Editing a minibinder against a DUF3168 protein

The target is a DUF3168 domain-containing protein from Streptomycetaceae.

Target sequence, possibly one domain of the protein: MIARLPVTRALAALLAAATGRPCGVGALPRTDAGAPEALPYCVLHPLPWDVQGAPFSDRSEDASALYQAVCVAETTEQAEWLADRVRAAVLERDRVTGRWLHQLDLQPGVTCRGRSIDIDAGTEQAPGDGIVDYMIRFRLDLTSPA

Starting binder sequence: MSEEAEKQYVLIDARVILAVTSFTMKENGESKESIAEFIEEQKKLYGEKIKKVAPSGLKNLKKIIEYFEKKYLNN

Backbone model:
Amino acid sequence: MIARLPVTRALAALLAAATGRPCGVGALPRTDAGAPEALPYCVLHPLPWDVQGAPFSDRSEDASALYQAVCVAETTEQAEWLADRVRAAVLERDRVTGRWLHQLDLQPGVTCRGRSIDIDAGTEQAPGDGIVDYMIRFRLDLTSPA
Amino acid sequence: MSEEAEKQYVLIDARVILAVTSFTMKENGESKESIAEFIEEQKKLYGEKIKKVAPSGLKNLKKIIEYFEKKYLNN
């Protein structure tokens, strides 16, 4: 069985390390002192998984883990800048080895066989708050052998 | 701790959850009534949160809620 929390933590850590900006999980990021983090930052929201088991003779589990990453900024330009970095963090491959450039620190026995963008929703700005967000849905194709 | 920073935090939190969840509900084919119920739940939740931190933020929250109501409920 593939546990959800370790996957969520692995993706959030990957985003924070690769983008150099804070990444919250389900909540906006706060500093160690408890203060709100400065913009820009991202927030990762887990979505319902898409779980497939092989037929009755297979003990492995395949899952599509879905996440929305929301880049929050004060301008469209900054939101797009962070979104570019988020996309690269998840999707970039080493040109020599072909491996993912940024590792997901998954639990033992769980591998990510694919990473893709499900939806690139772009920027959105609600009236009156001066905040721009950029929302991207990522899909991680996970497998756990029996 | 700045009252303005905590107000902004609550307002950003509200807009993010509204954006993520309303979009996902629409993508999954959920009814406008279900989406309206969700938005109403967030209005109550974040209304209480903003009152505790900075009551002046209720005006901003109302604008955010109305934006998502218009966007997803076609009104």
């Amino acid at each position: 069985m593939i546990a959800r929390l370790p996957v969520t933590r692995a993706l959030a850590a990957l985003l924070a390390a690769a983008t150099g900006r804070p990444c919250g999980v389900g909540a906006l990021p706060r500093t160690d002192a408890g203060a709100p983090e400065a913009l820009p930052y991202c927030v990762l929201h887990p979505l319902p998984w898409d779980v497939q088991g092989a037929p009755f003779s297979d003990r492995s589990e395949d899952a599509s883990a879905l996440y929305q990453a929301v880049c929050v900024a004060e301008t469209t330009e900054q939101a797009e800048w962070l979104a570019d970095r988020v996309r690269a963090a998840v999707l970039e491959r080493d040109r020599v080895t072909g491996r993912w450039l940024h590792q997901l620190d998954l639990q033992p026995g769980v591998t990510c066989r694919g990473r893709s963008i499900d939806i690139d929703a772009g920027t959105e700005q609600a009236p009156g708050d001066g905040i721009v967000d950029y929302m991207i849905r990522f899909r991680l194709d996970l497998t756990s052998p029996a | 701790m700045s009252e303005e920073a905590e107000k902004q935090y609550v307002l950003i939190d509200a807009r993010v959850i509204l954006a993520v969840t309303s979009f996902t509900m629409k993508e999954n084919g959920e009814s406008k009534e279900s989406i309206a119920e969700f938005i109403e739940e967030q209005k109550k939740l974040y209304g209480e949160k903003i009152k505790k931190v900075a009551p002046s933020g209720l005006k901003n929250l109302k604008k955010i809620i109305e934006y998502f109501e218009k966007k997803y409920l076609n009104n």

Nothing here was measured: all structures and effects on binding are a model's predictions.

Round 1. How does the starting binder fare with Q8F and I12L in helix 1 and I64F in helix 3?

Result: It ranks far lower, so the start remains the running best. Binder F8 rests against target I131, F64 reaches target A126 and D129, and L12 trades target L39 for V72. However, binder E6 and Y9 lose their polar links to target R30, which may outweigh the added packing.

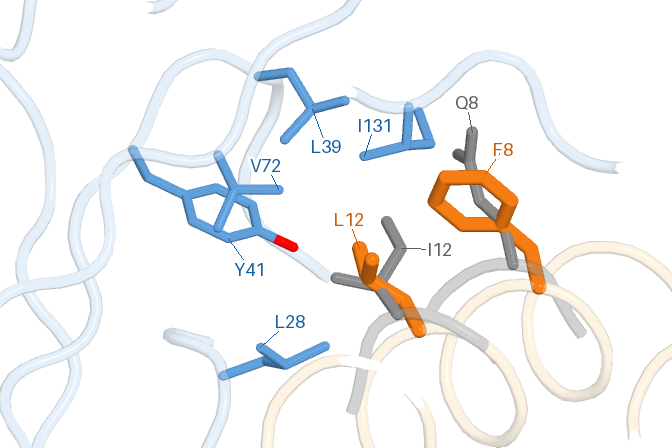
I12L and Q8F near target L28, V72 and I131, with old side chains gray, new ones orange and target residues blue. Here and below, any dashes link polar atoms that lie close in one sampled model; the description keeps to bonds found in a majority of the models.

Round 2. What happens with M1G at the binder's N-terminus and D13V in helix 1?

Result: Predicted binding is much worse. Glycine has no side chain to replace methionine against target A35 and P36. Binder V13 still meets target L28, but binder Y9 loses its hydrogen bond to that residue's backbone. Either edit could be responsible.

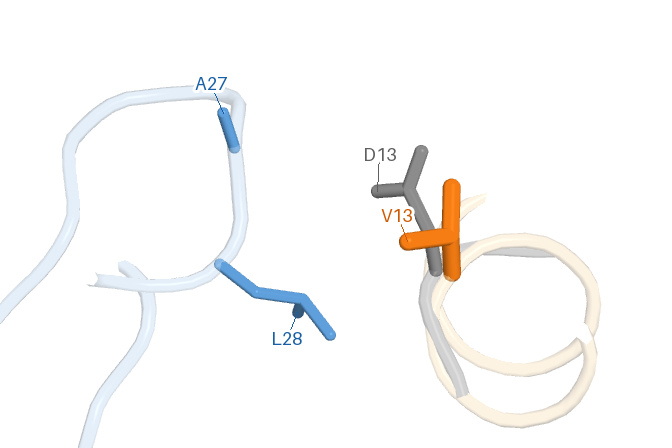
D13V beside target A27 and L28.

Round 3. What do D13Y and F23N, both in helix 1, do together?

Result: The variant ranks far below the start. Binder Y13 lies along target G26 to L28 and hydrogen-bonds to the G26 backbone, while binder Y9 again loses its backbone bond. Binder N23 bonds to target R137 but leaves target I119, possibly a poor exchange for a ring that covers nonpolar surface.

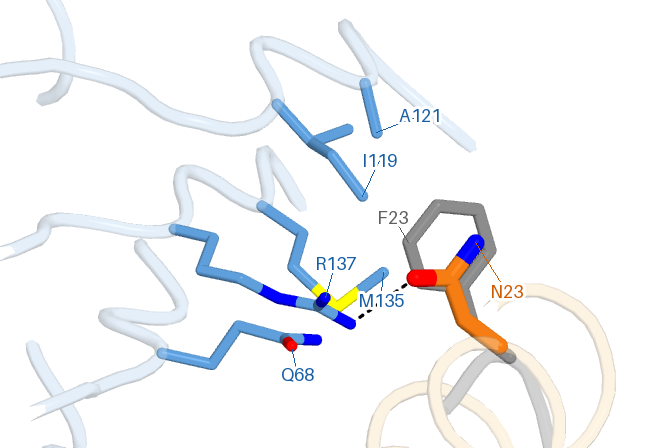
F23N among target I119, M135 and R137.

Round 4. How about A5L in helix 1 with Y67E in helix 3?

Result: This design ranks lower. Binder position 5 only grazes target P36 either way. Binder Y67 hydrogen-bonds to target E124 and lies against target A126 and P127, whereas glutamate hardly reaches them. Replacing that ring with an acid near another acid is the likelier cost.

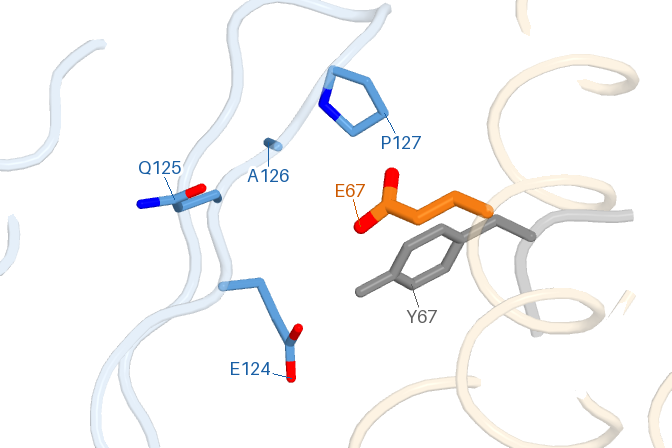
Y67E near target E124, A126 and P127.

Round 5. Where do I12K and F23Y in helix 1 leave the design?

Result: It is predicted to bind far worse. Binder Y23 keeps the old ring's contacts and adds target A121. Binder K12 retains target I131 but loses L28 and L39, and binder V16 leaves target H45 and V70. A charge probably suits the hydrophobic patch around position 12 poorly.

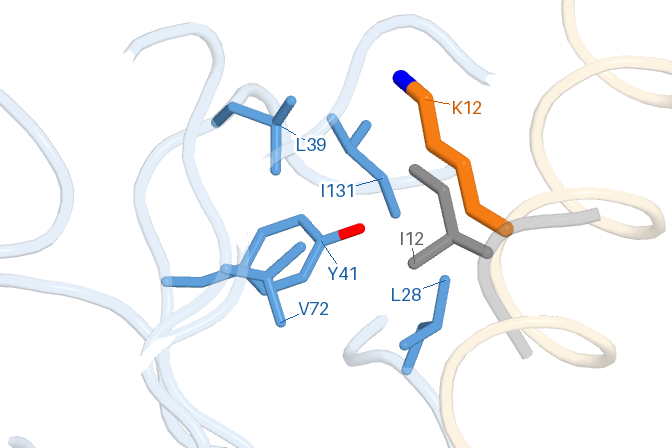
I12K among target L28, L39 and I131.

Round 6. What follows from M1I at the N-terminus with Y9W and F23L in helix 1?

Result: The design ranks much lower. Binder I1 and W9 preserve the earlier packing, but tryptophan lacks tyrosine's hydroxyl, and the hydrogen bonds to target L28 and R30 disappear. Binder L23 loses target I119 and only brushes M135. A new bond from binder T24 to target R137 apparently cannot compensate.

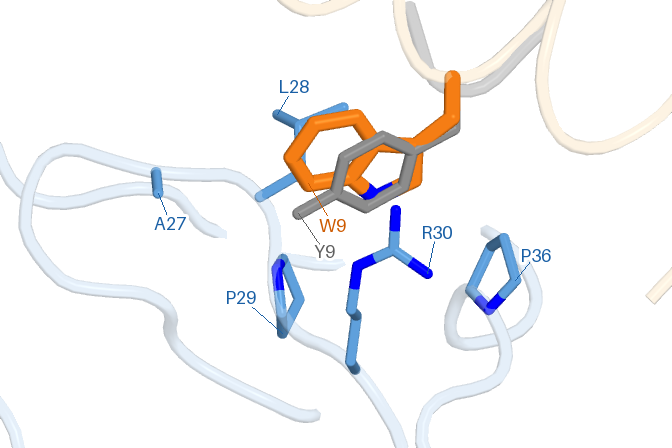
Y9W near target L28, R30 and P36.

Round 7. How do E6N in helix 1 and N60S and I64V in helix 3 compare with the start?

Result: Together they rank far lower. Binder S60 gains a hydrogen bond to the backbone of target G128, and V64 stays peripheral. Neutral N6 gives up the salt bridge with target R30 and the contact with target P36, a plausible source of the drop.

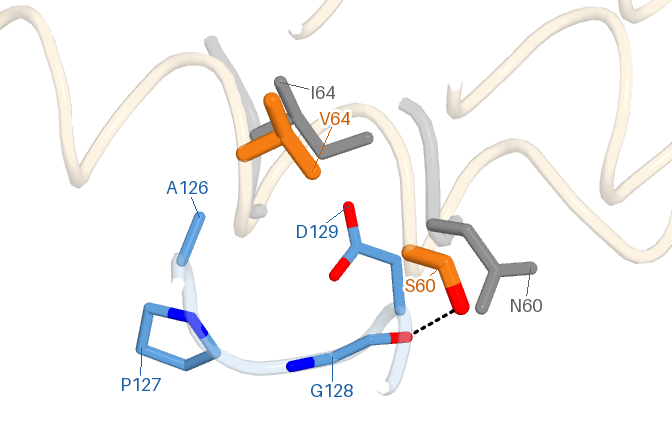
I64V and N60S beside target A126 to D129.

Round 8. What is the effect of A5V and D13M in helix 1 with Y67I in helix 3?

Result: Binding is predicted to be much worse. Binder M13 adds target A27, and V5 remains marginal. Binder I67 cannot hydrogen-bond to target E124 and only skims the adjoining loop, suggesting that hydrophobicity alone does not replace tyrosine. Binder E6 also loses target R30.

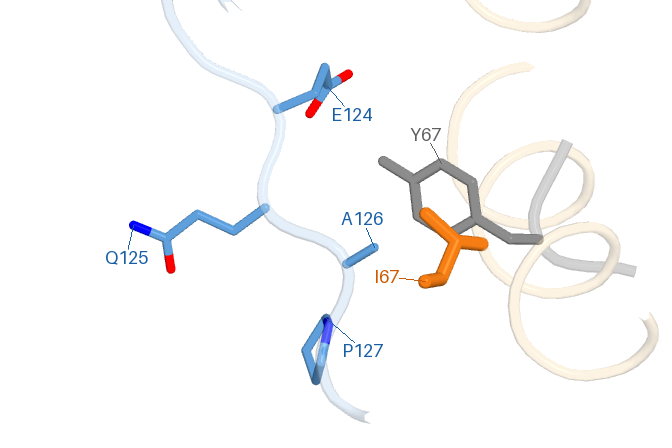
Y67I beside target E124 to P127.

Round 9. What if the binder takes E6K in helix 1 and F68L in helix 3?

Result: It ranks far below the running best. Binder position 68 scarcely meets target E124 before or after. The charge reversal at binder position 6 removes the salt bridge to target R30 and leaves no lasting contact, consistent with a preference for an acid there.

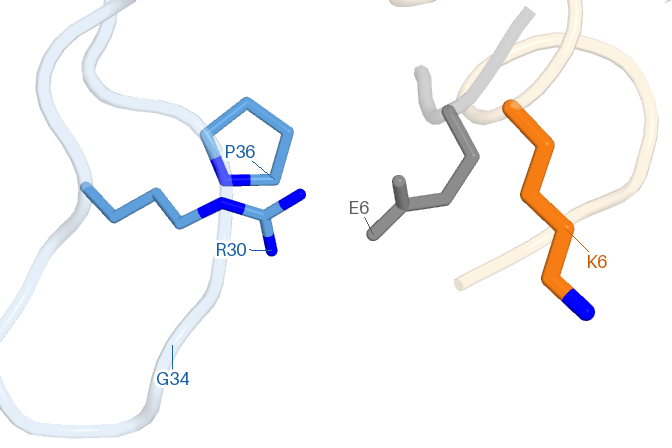
E6K near target R30, G34 and P36.

Round 10. How does M1V fare alongside Y9L and A19E in helix 1?

Result: The combination is predicted to bind far worse. Binder V1 lets go of the target, and L9 keeps only target P36, losing L28 and R30. Binder E19 touches target M135 but brings a negative charge close to target E124. Lost contacts and repulsion may both contribute.

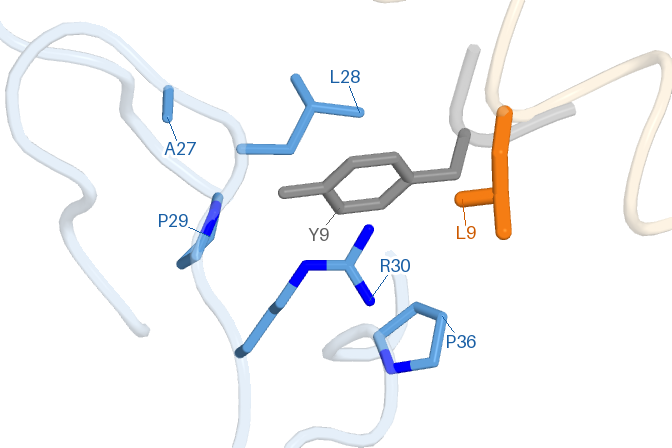
Y9L near target L28, R30 and P36.

Round 11. What do T24Y and E27V change, toward the end of helix 1?

Result: The design ranks about the same, and the start stays the running best. Both binder positions move from glancing contact to closer packing, Y24 with target L47 and P48, and V27 with target I119. The contacts do not explain why this brings no gain.

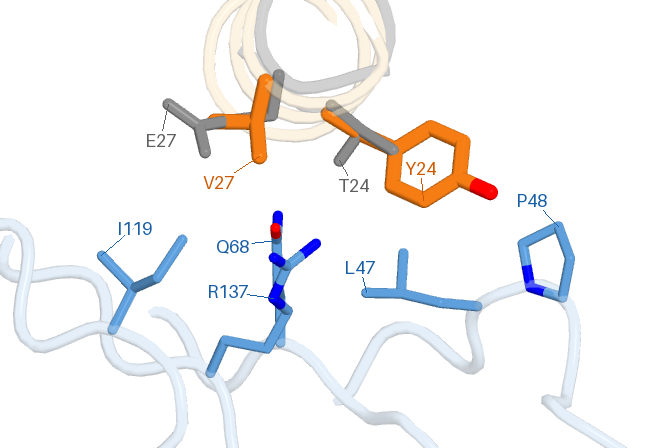
T24Y and E27V near target L47, P48 and I119.

Round 12. What comes of D13Q and R15N in helix 1 with K59E in helix 3?

Result: This design ranks higher and becomes the running best, carrying all three edits forward. Binder Q13 touches target A27 as well as L28. Binder N15 gives up arginine's salt bridges to target D129 and D133 and its hold on target I131, instead sitting against D129 with a hydrogen bond. Binder E59 makes no lasting contact. Binder I64 and F68 now meet target G128 and A126 respectively, so the shorter residue 15 may let helix 3 settle against that loop.

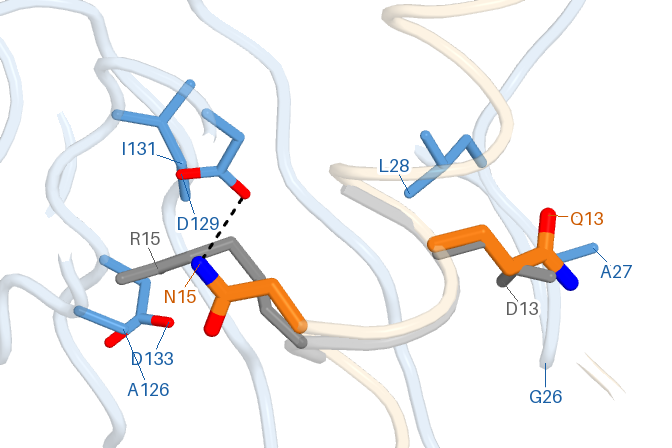
R15N and D13Q near target A27, L28, D129 and D133.

Round 13. How does this design respond to M1Y, plus Y9A and V16W in helix 1?

Result: It ranks far lower. The binder cannot be placed reliably on the target, so its new contacts are unknown. Alanine removes the ring that lay against target L28, R30 and P36, and tryptophan may be too large for valine's place beside target H45 and V70.

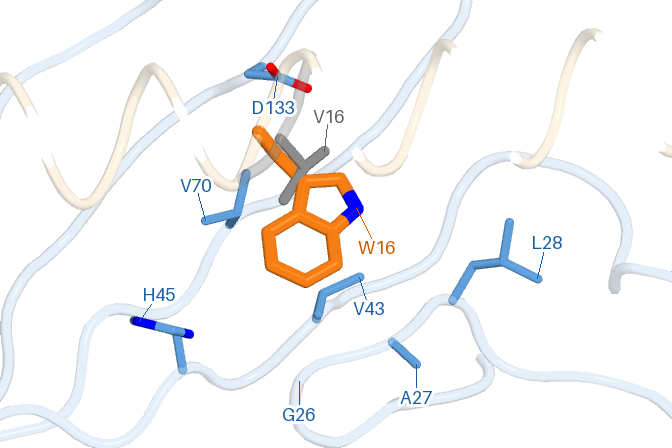
V16W with target V43, H45 and V70.

Round 14. What about I12N and N15T in helix 1 with K71E in helix 3?

Result: Predicted binding is worse. Binder T15 keeps the hydrogen bond to target D129 and adds target I131. Polar N12, however, loses target L28, and binder E71 cannot keep lysine's salt bridge with target E124. Either loss could account for the decline.

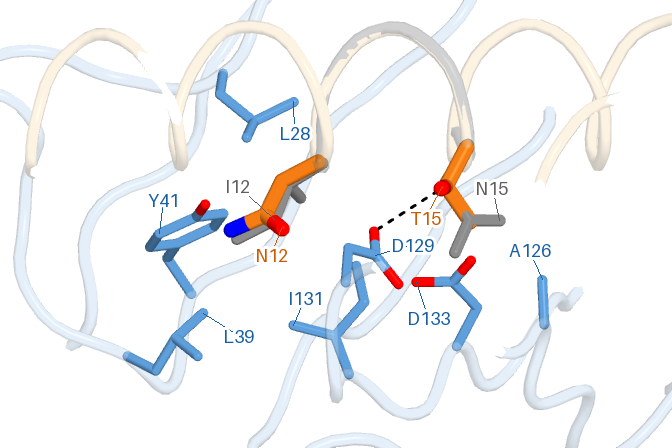
I12N and N15T near target L28, D129 and I131.

Round 15. Where do A19K and T24V, both in helix 1, place the design?

Result: It is predicted to bind better, and both edits join the running best. Where alanine hardly reached, binder K19 forms salt bridges with target E124 and D133 and lies against target M135. Binder V24 settles on target L47, and binder E27 swaps target I119 for a salt bridge with R137. Matching the acidic patch is a likely benefit, consistent with the fall seen with A19E, though neither edit is tested alone.

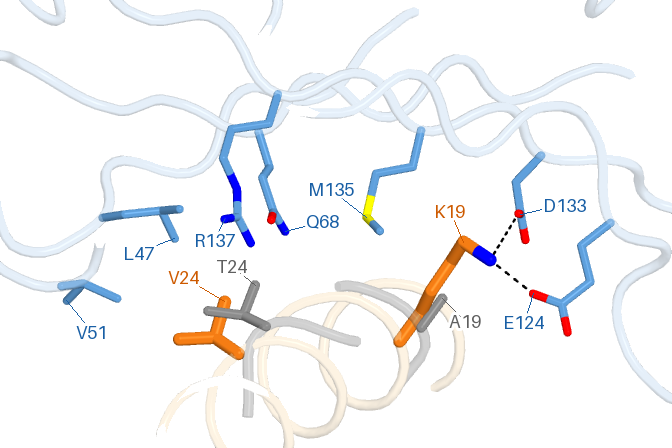
A19K and T24V near target L47, E124, D133 and M135.

Round 16. What happens with A5E and Y9A, early in helix 1?

Result: The pair ranks lower. Binder E5, like alanine, only grazes target P36. Binder A9 keeps that proline but loses target R30 and L28, including the backbone hydrogen bond, so the missing tyrosine is the probable cause.

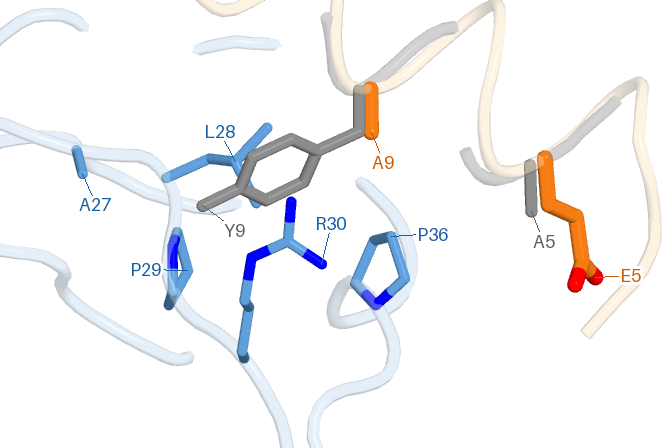
Y9A and A5E near target L28, R30 and P36.

Round 17. How do V10I in helix 1 and F68Y and L73V in helix 3 fare?

Result: They rank higher, and all three enter the running best. Binder Y68 rests on target A126, a contact phenylalanine had lost. Binder Q8 gains a hydrogen bond to the backbone of target D129, binder I12 shifts from target V72 to D129, and binder K63 meets target P127. Binder I10 and V73 make no persistent target contact, so any contribution from them is presumably indirect.

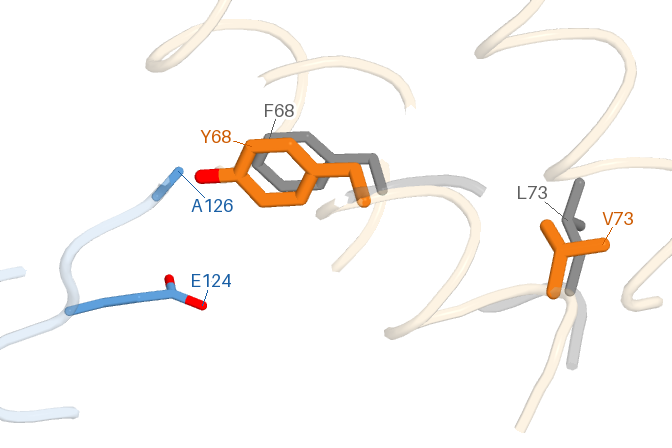
F68Y and L73V with target E124 and A126.

Round 18. What do Q13S in helix 1 and Y68E in helix 3 do?

Result: The variant is predicted to bind worse and is not kept. Binder S13 still touches target L28, but E68 loses target A126. The hydrogen bonds from binder Q8 and N15 to target D129 also go, with N15 turning to target D133. A looser hold on this loop may explain the outcome.

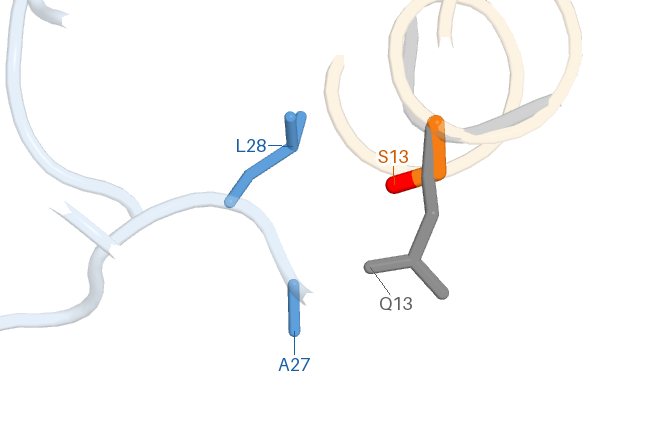
Q13S beside target A27 and L28.

The overall best is the design from round 17, which carries V10I, D13Q, R15N, A19K, T24V, K59E, F68Y and L73V. It ranks far higher than the start, and its interface is predicted with confidence.

Final binder sequence: MSEEAEKQYILIQANVILKVTSFVMKENGESKESIAEFIEEQKKLYGEKIKKVAPSGLENLKKIIEYYEKKYVNN

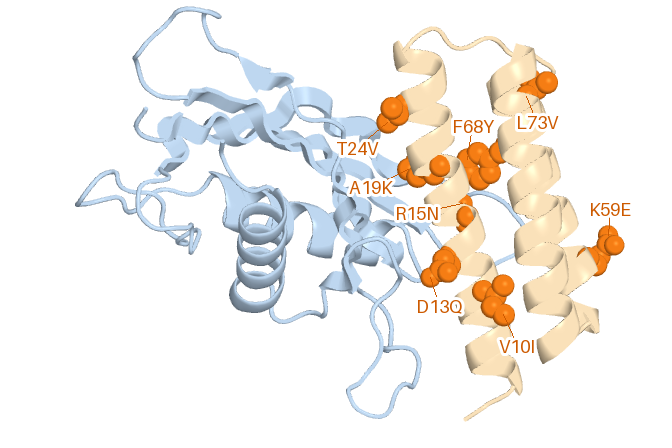
The whole final complex, with the target pale blue, the binder pale orange and side chains that differ from the start as orange spheres.

The predictions favor a binder whose helix 1 carries most of the interface, although edits always come in groups, so individual preferences are inferred. At one end, they favor an acid at binder position 6 for target R30 and a tyrosine at 9 that both packs and bonds to the backbone of target L28. A nonpolar stripe follows: binder I12 on target L28 and I131, V16 on target V70, V20 on target H45, F23 on target I119 and M135, and V24 on target L47. Alongside it, the favored residues are glutamine at 13 against target L28, a short polar side chain at 15 for target D129, lysine at 19 for target E124 and D133, and glutamate at 27 for target R137.

On helix 3, the predictions favor tyrosines at 67 and 68 against the target loop around A126, and lysine at 71 for target E124. They disfavor designs that replace binder E6 or Y9, make position 12 polar, remove the ring at 23 or 67, or put acids at 19, 67, 68 or 71, near target E124. Extra packing elsewhere does not appear to make up for those changes.